# Editing a nanobody against ApaG

The target was the Co2+/Mg2+ efflux protein ApaG from Gammaproteobacteria.

Target sequence: MNIEAYVDISVKVEYLGVEERGRLFQHAFAYKIRITNFSTHNIQLLDRHWWIFDSDGKLTEVSGEGVVGQTPTFAPNQDFEYTSWALIDTHIGTMKGEFGFIDLETDTRFVVQIPEFTLAHPGVLQ

Starting nanobody, numbered sequentially along the chain: QVQLQESGGGLVQPGGSLRLSCIASGRTSSINMAGWFRQVPGKERTFVSGIEWGGSDAYYVNSVKGRFTISRDRAKNTVYLQMNSLKPEDTAVYYCAAAVDTAEFDYWGQGTQVTVSS

All structures and binding outcomes here were computed, and none was checked by experiment.

## G50M and D106E

The calculation strongly disfavored G50M with D106E. Binder G50 in CDR2 had only grazed target W85, while D106 in CDR3 had formed a salt bridge with target R48. The candidate had no reliable pose. Methionine may have crowded a small space, but either edit could have been responsible, and both were dropped.

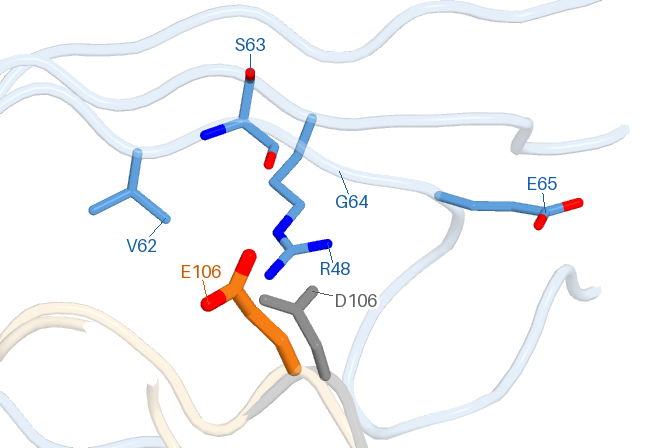
D106E near target R48, V62 and E65, with the old side chain gray, the new one orange and target residues blue. Throughout, dashed lines are the polar contacts of just the one model drawn; the description keeps to bonds found in a majority of the models.

## E52R

E52R in CDR2 was predicted to strengthen binding and became the working design. The glutamate had formed a salt bridge with target R21. Arginine instead hydrogen-bonded to target Q26, still lying against L87. Framework F47 also gained a backbone hydrogen bond to target T83 and packing against S84, so the benefit may have come partly from better seating overall.

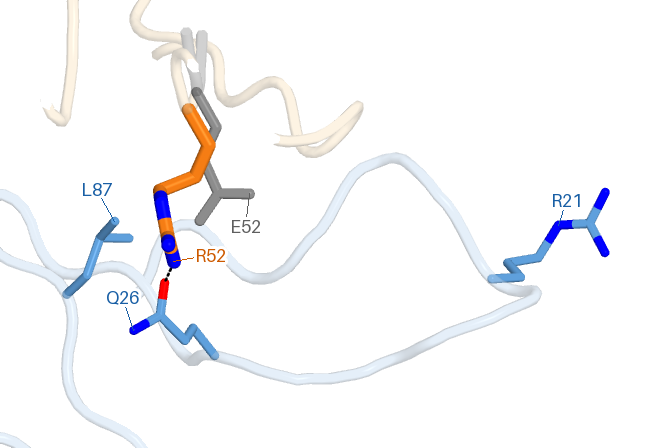
E52R with target R21, Q26 and L87.

## R52S and Y59N

R52S with Y59N made a much poorer predicted binder and was discarded. In CDR2, R52 had reached target Q26 and L87, while Y59 had covered G17, V18, A28, W85 and L87. Shortening both plausibly removed too much contact, though without a dependable pose the new interactions were unknown.

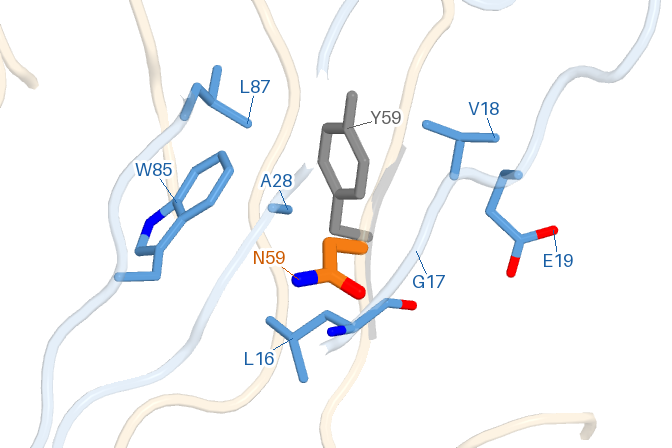
Y59N, with the variant laid onto the earlier design's pose, near target A28, W85 and L87.

## Y59Q

On its own, Y59Q was predicted to weaken binding, so tyrosine stayed. Glutamine kept target G17, A28 and W85 and picked up L16 and E19, but lost V18 and L87. Binder F47 also gave up its recent gains. A flexible amide seemed a poor substitute for a broad ring on this largely nonpolar patch.

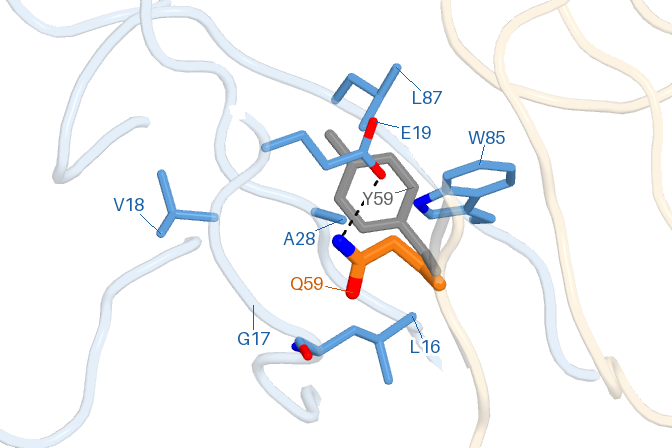
Y59Q with target L16, E19, A28, W85 and L87.

## N32Y and A103W

The calculation strongly favored N32Y with A103W, and both entered the working design. In CDR3, A103 had rested against target A86 alone. Tryptophan spread across I52, W85, A86 and L87, with hydrogen bonds from its backbone to W85 and to the backbone of L87. In CDR1, N32 had lacked a lasting contact, and Y32 only brushed target R21. Filling the hydrophobic patch looked like the main gain, although the edits were not separated.

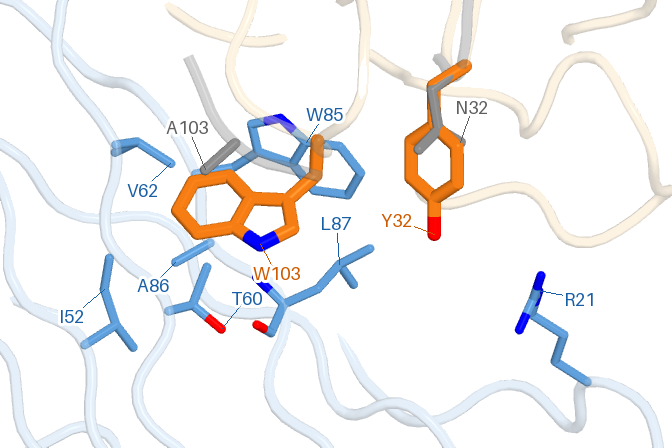
A103W and N32Y, with the old binder laid onto the new pose, near target R21, I52, W85, A86 and L87.

## A58T and W103P

Predicted binding fell sharply with A58T and W103P, and neither was kept. Binder A58 in CDR2 had scarcely met target E19, whereas W103 had been deeply engaged. No convincing pose emerged. Proline lacks both the large ring and a backbone NH, making it the likelier cause, but threonine could have contributed.

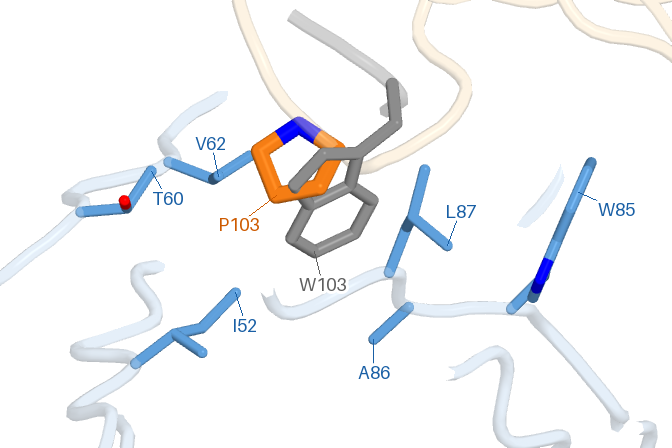
W103P with target I52, W85, A86 and L87.

## W103R

W103R was heavily disfavored by the calculation and set aside. Arginine retained target I52 and L87, formed a salt bridge with D54 and hydrogen-bonded to T60. However, it left W85 and A86 and sat near the positive target K58, while framework E44 lost its salt bridge to target K32. The new polar contacts apparently could not make up for the aromatic packing.

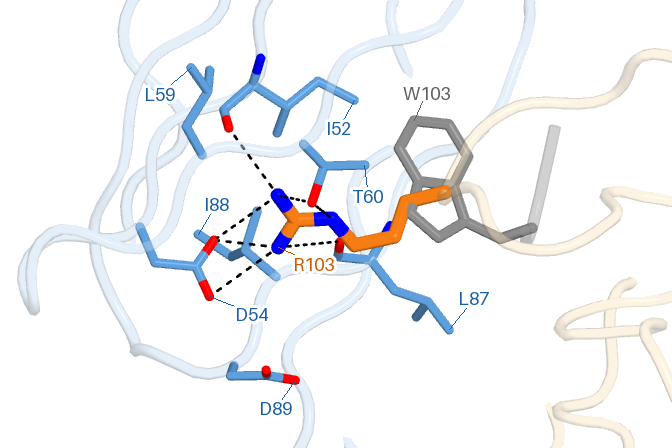
W103R with target I52, D54, T60 and L87.

## Y59I

Y59I gave a far poorer predicted binder, leaving the working design unchanged. Isoleucine touched target L16, A28 and W85 but lacked tyrosine's contacts with E19 and L87. Binder W103 also lost its backbone hydrogen bond to target W85. Hydrophobicity alone seemed insufficient without the ring's reach and flat shape.

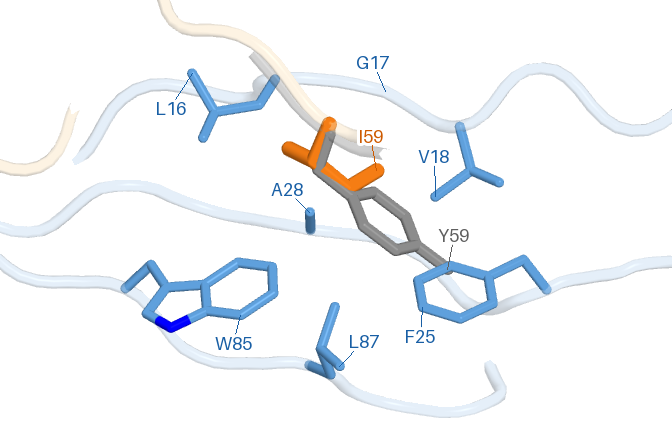
Y59I with target L16, A28, W85 and L87.

## Y59N

Y59N, this time alone, was predicted to weaken binding greatly and was rejected. Asparagine hydrogen-bonded to target E19 and kept A28 and W85, yet it too lost L87. Binder R52 gained a salt bridge to E19, while binder D57 came close to that same negative charge. Extra polar bonds again did not appear to repay lost packing.

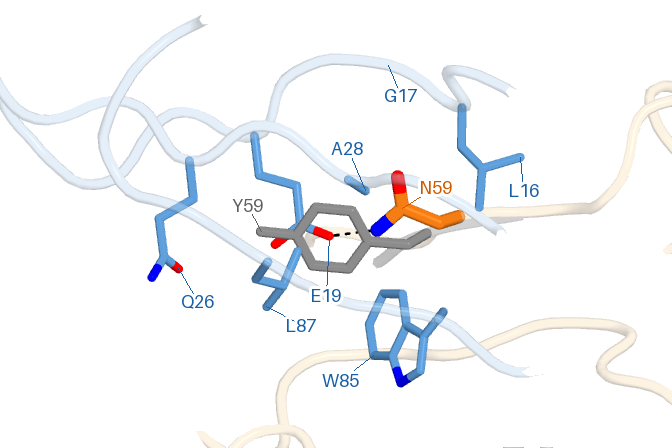
Y59N with target E19, A28, W85 and L87.

## Y32F

Y32F left predicted binding essentially unchanged, and the working design kept tyrosine. Removing the hydroxyl ended only a glancing contact with target R21, and phenylalanine made no persistent contact. This suggested that position 32 contributed little directly.

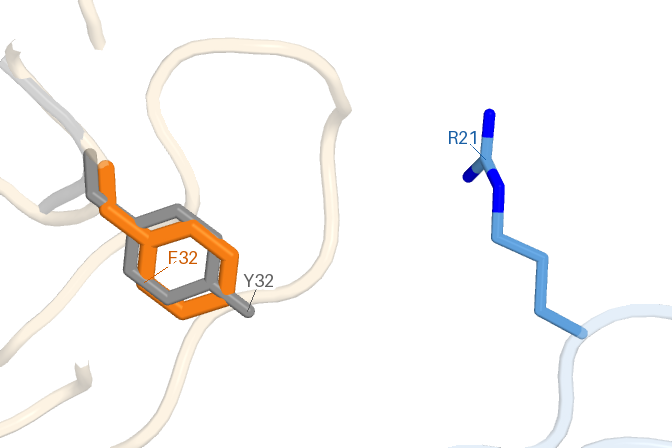
Y32F with target R21.

## W103E

The calculation strongly disfavored W103E, so tryptophan remained. Glutamate merely skimmed target I52, T60, V62, W85, A86 and L87, without tryptophan's hydrogen bonds. A smaller, charged side chain probably left the patch unfilled while being costly to shield from water.

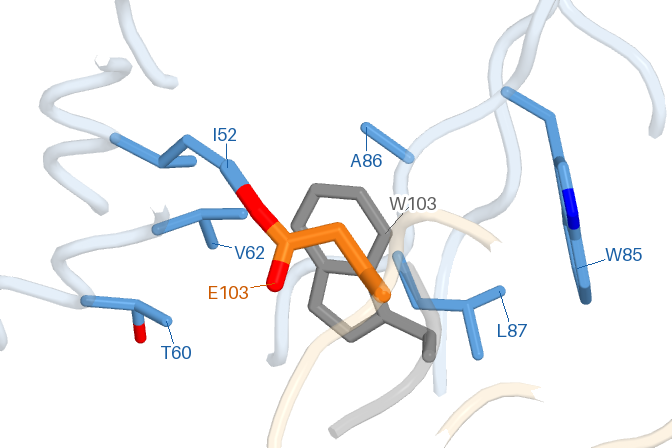
W103E with target I52, V62, W85 and L87.

## E104D and F105P

Together, E104D and F105P produced a better predicted binder and were carried forward. In CDR3, the shorter D104 preserved the salt bridge to target R48 and the contact with V62, though it no longer packed against R48. P105 gave up phenylalanine's contact with target W85, but its backbone hydrogen-bonded to R48. Binder M33 regained target L87, and binder F37 met S84. Proline may have stiffened the loop usefully, but neither edit was tested alone.

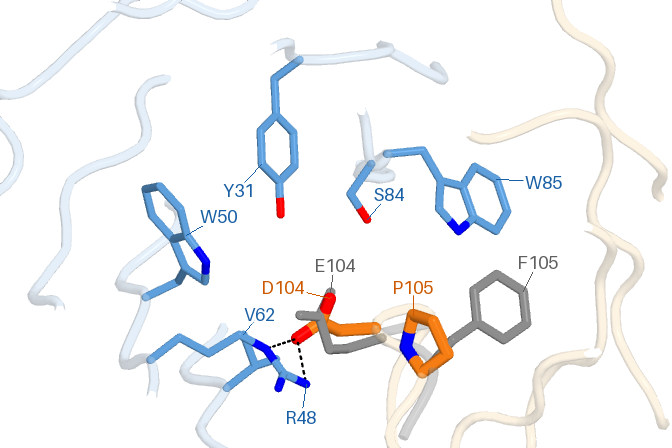
E104D and F105P with target R48, V62 and W85.

## W103L and D104M

W103L with D104M was predicted to weaken binding severely and went no further. The pair shrank the side chain covering target I52, W85, A86 and L87 and removed a charge partner of target R48. The pose was too uncertain to show which loss mattered more.

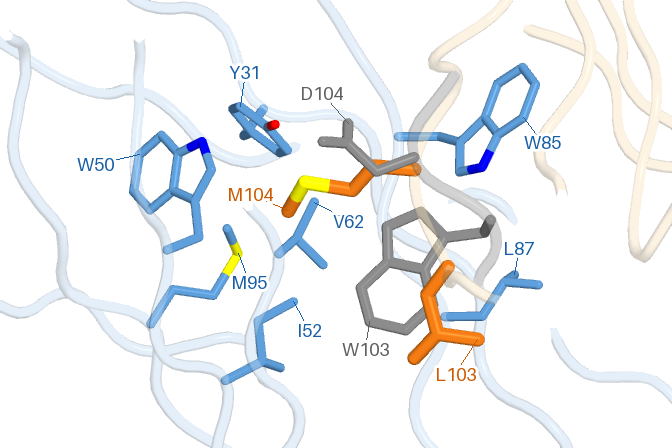
W103L and D104M with target I52, V62, W85 and L87.

## D57S and D104E

The calculation disfavored D57S with D104E, and the working design stood. In CDR2, serine kept contact with target E19 but lost aspartate's salt bridge and packing with R21, which binder R52 also stopped touching. E104 retained the salt bridge to target R48 and added a hydrogen bond to Y31. The losses around R21 offered the simpler explanation, although the pairing left this unproven.

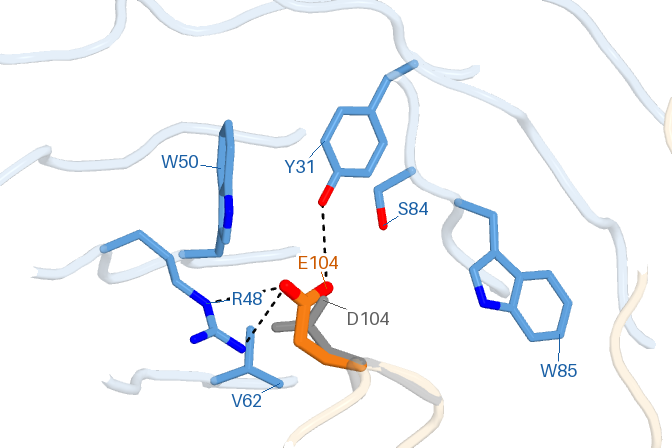
D104E with target Y31, R48 and V62.

## Y59E

Y59E was a poorer predicted binder and was not adopted. Glutamate still touched target A28 and W85, but lost tyrosine's packing against E19, Q26 and L87 and placed a negative charge near E19. Reduced coverage and repulsion probably both contributed.

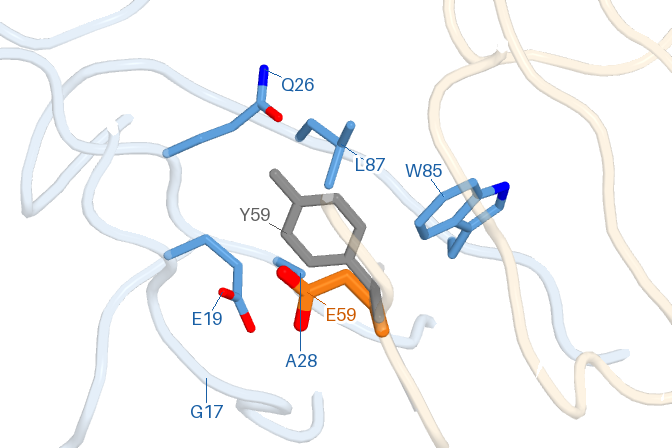
Y59E with target E19, Q26, A28, W85 and L87.

## The final design and what ApaG wants

The best design combined N32Y, E52R, A103W, E104D and F105P. It was a far better predicted binder than the start, with a confidently modelled interface.

Final sequence: QVQLQESGGGLVQPGGSLRLSCIASGRTSSIYMAGWFRQVPGKERTFVSGIRWGGSDAYYVNSVKGRFTISRDRAKNTVYLQMNSLKPEDTAVYYCAAAVDTWDPDYWGQGTQVTVSS

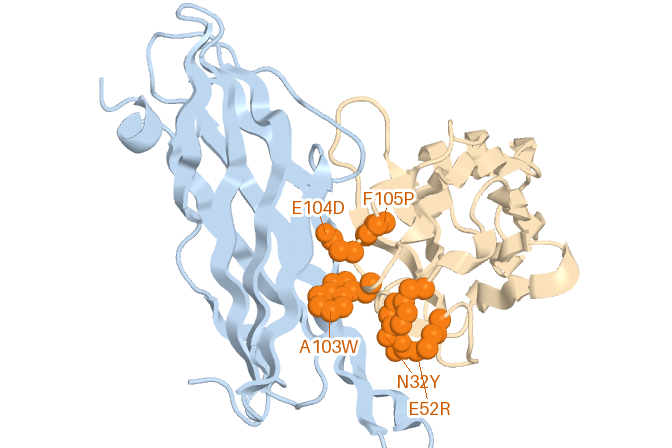
The final complex, with the target pale blue, the binder pale orange and side chains that differ from the start as orange spheres.

Above all, the predictions favored large aromatics around target W85 and L87. Binder W103 covered these along with I52 and A86, and binder Y59 with E19, Q26 and A28. Every single replacement at 59 lost L87, and every one at 103 lost firm packing against W85.

Around that core, the favored design paired acidic binder D104 and D106 with target R48, which also bonded to the backbone of P105. Binder D57 paired with target R21, and arginine at 52 reached Q26 despite sitting near R21. Framework R45 and F47, never edited, made backbone hydrogen bonds with target T83, while position 32 accepted either tyrosine or phenylalanine.

The predictions argued against charged side chains at 103 and against smaller ones at 59, whether polar or aliphatic, even when the swap brought a new hydrogen bond or salt bridge.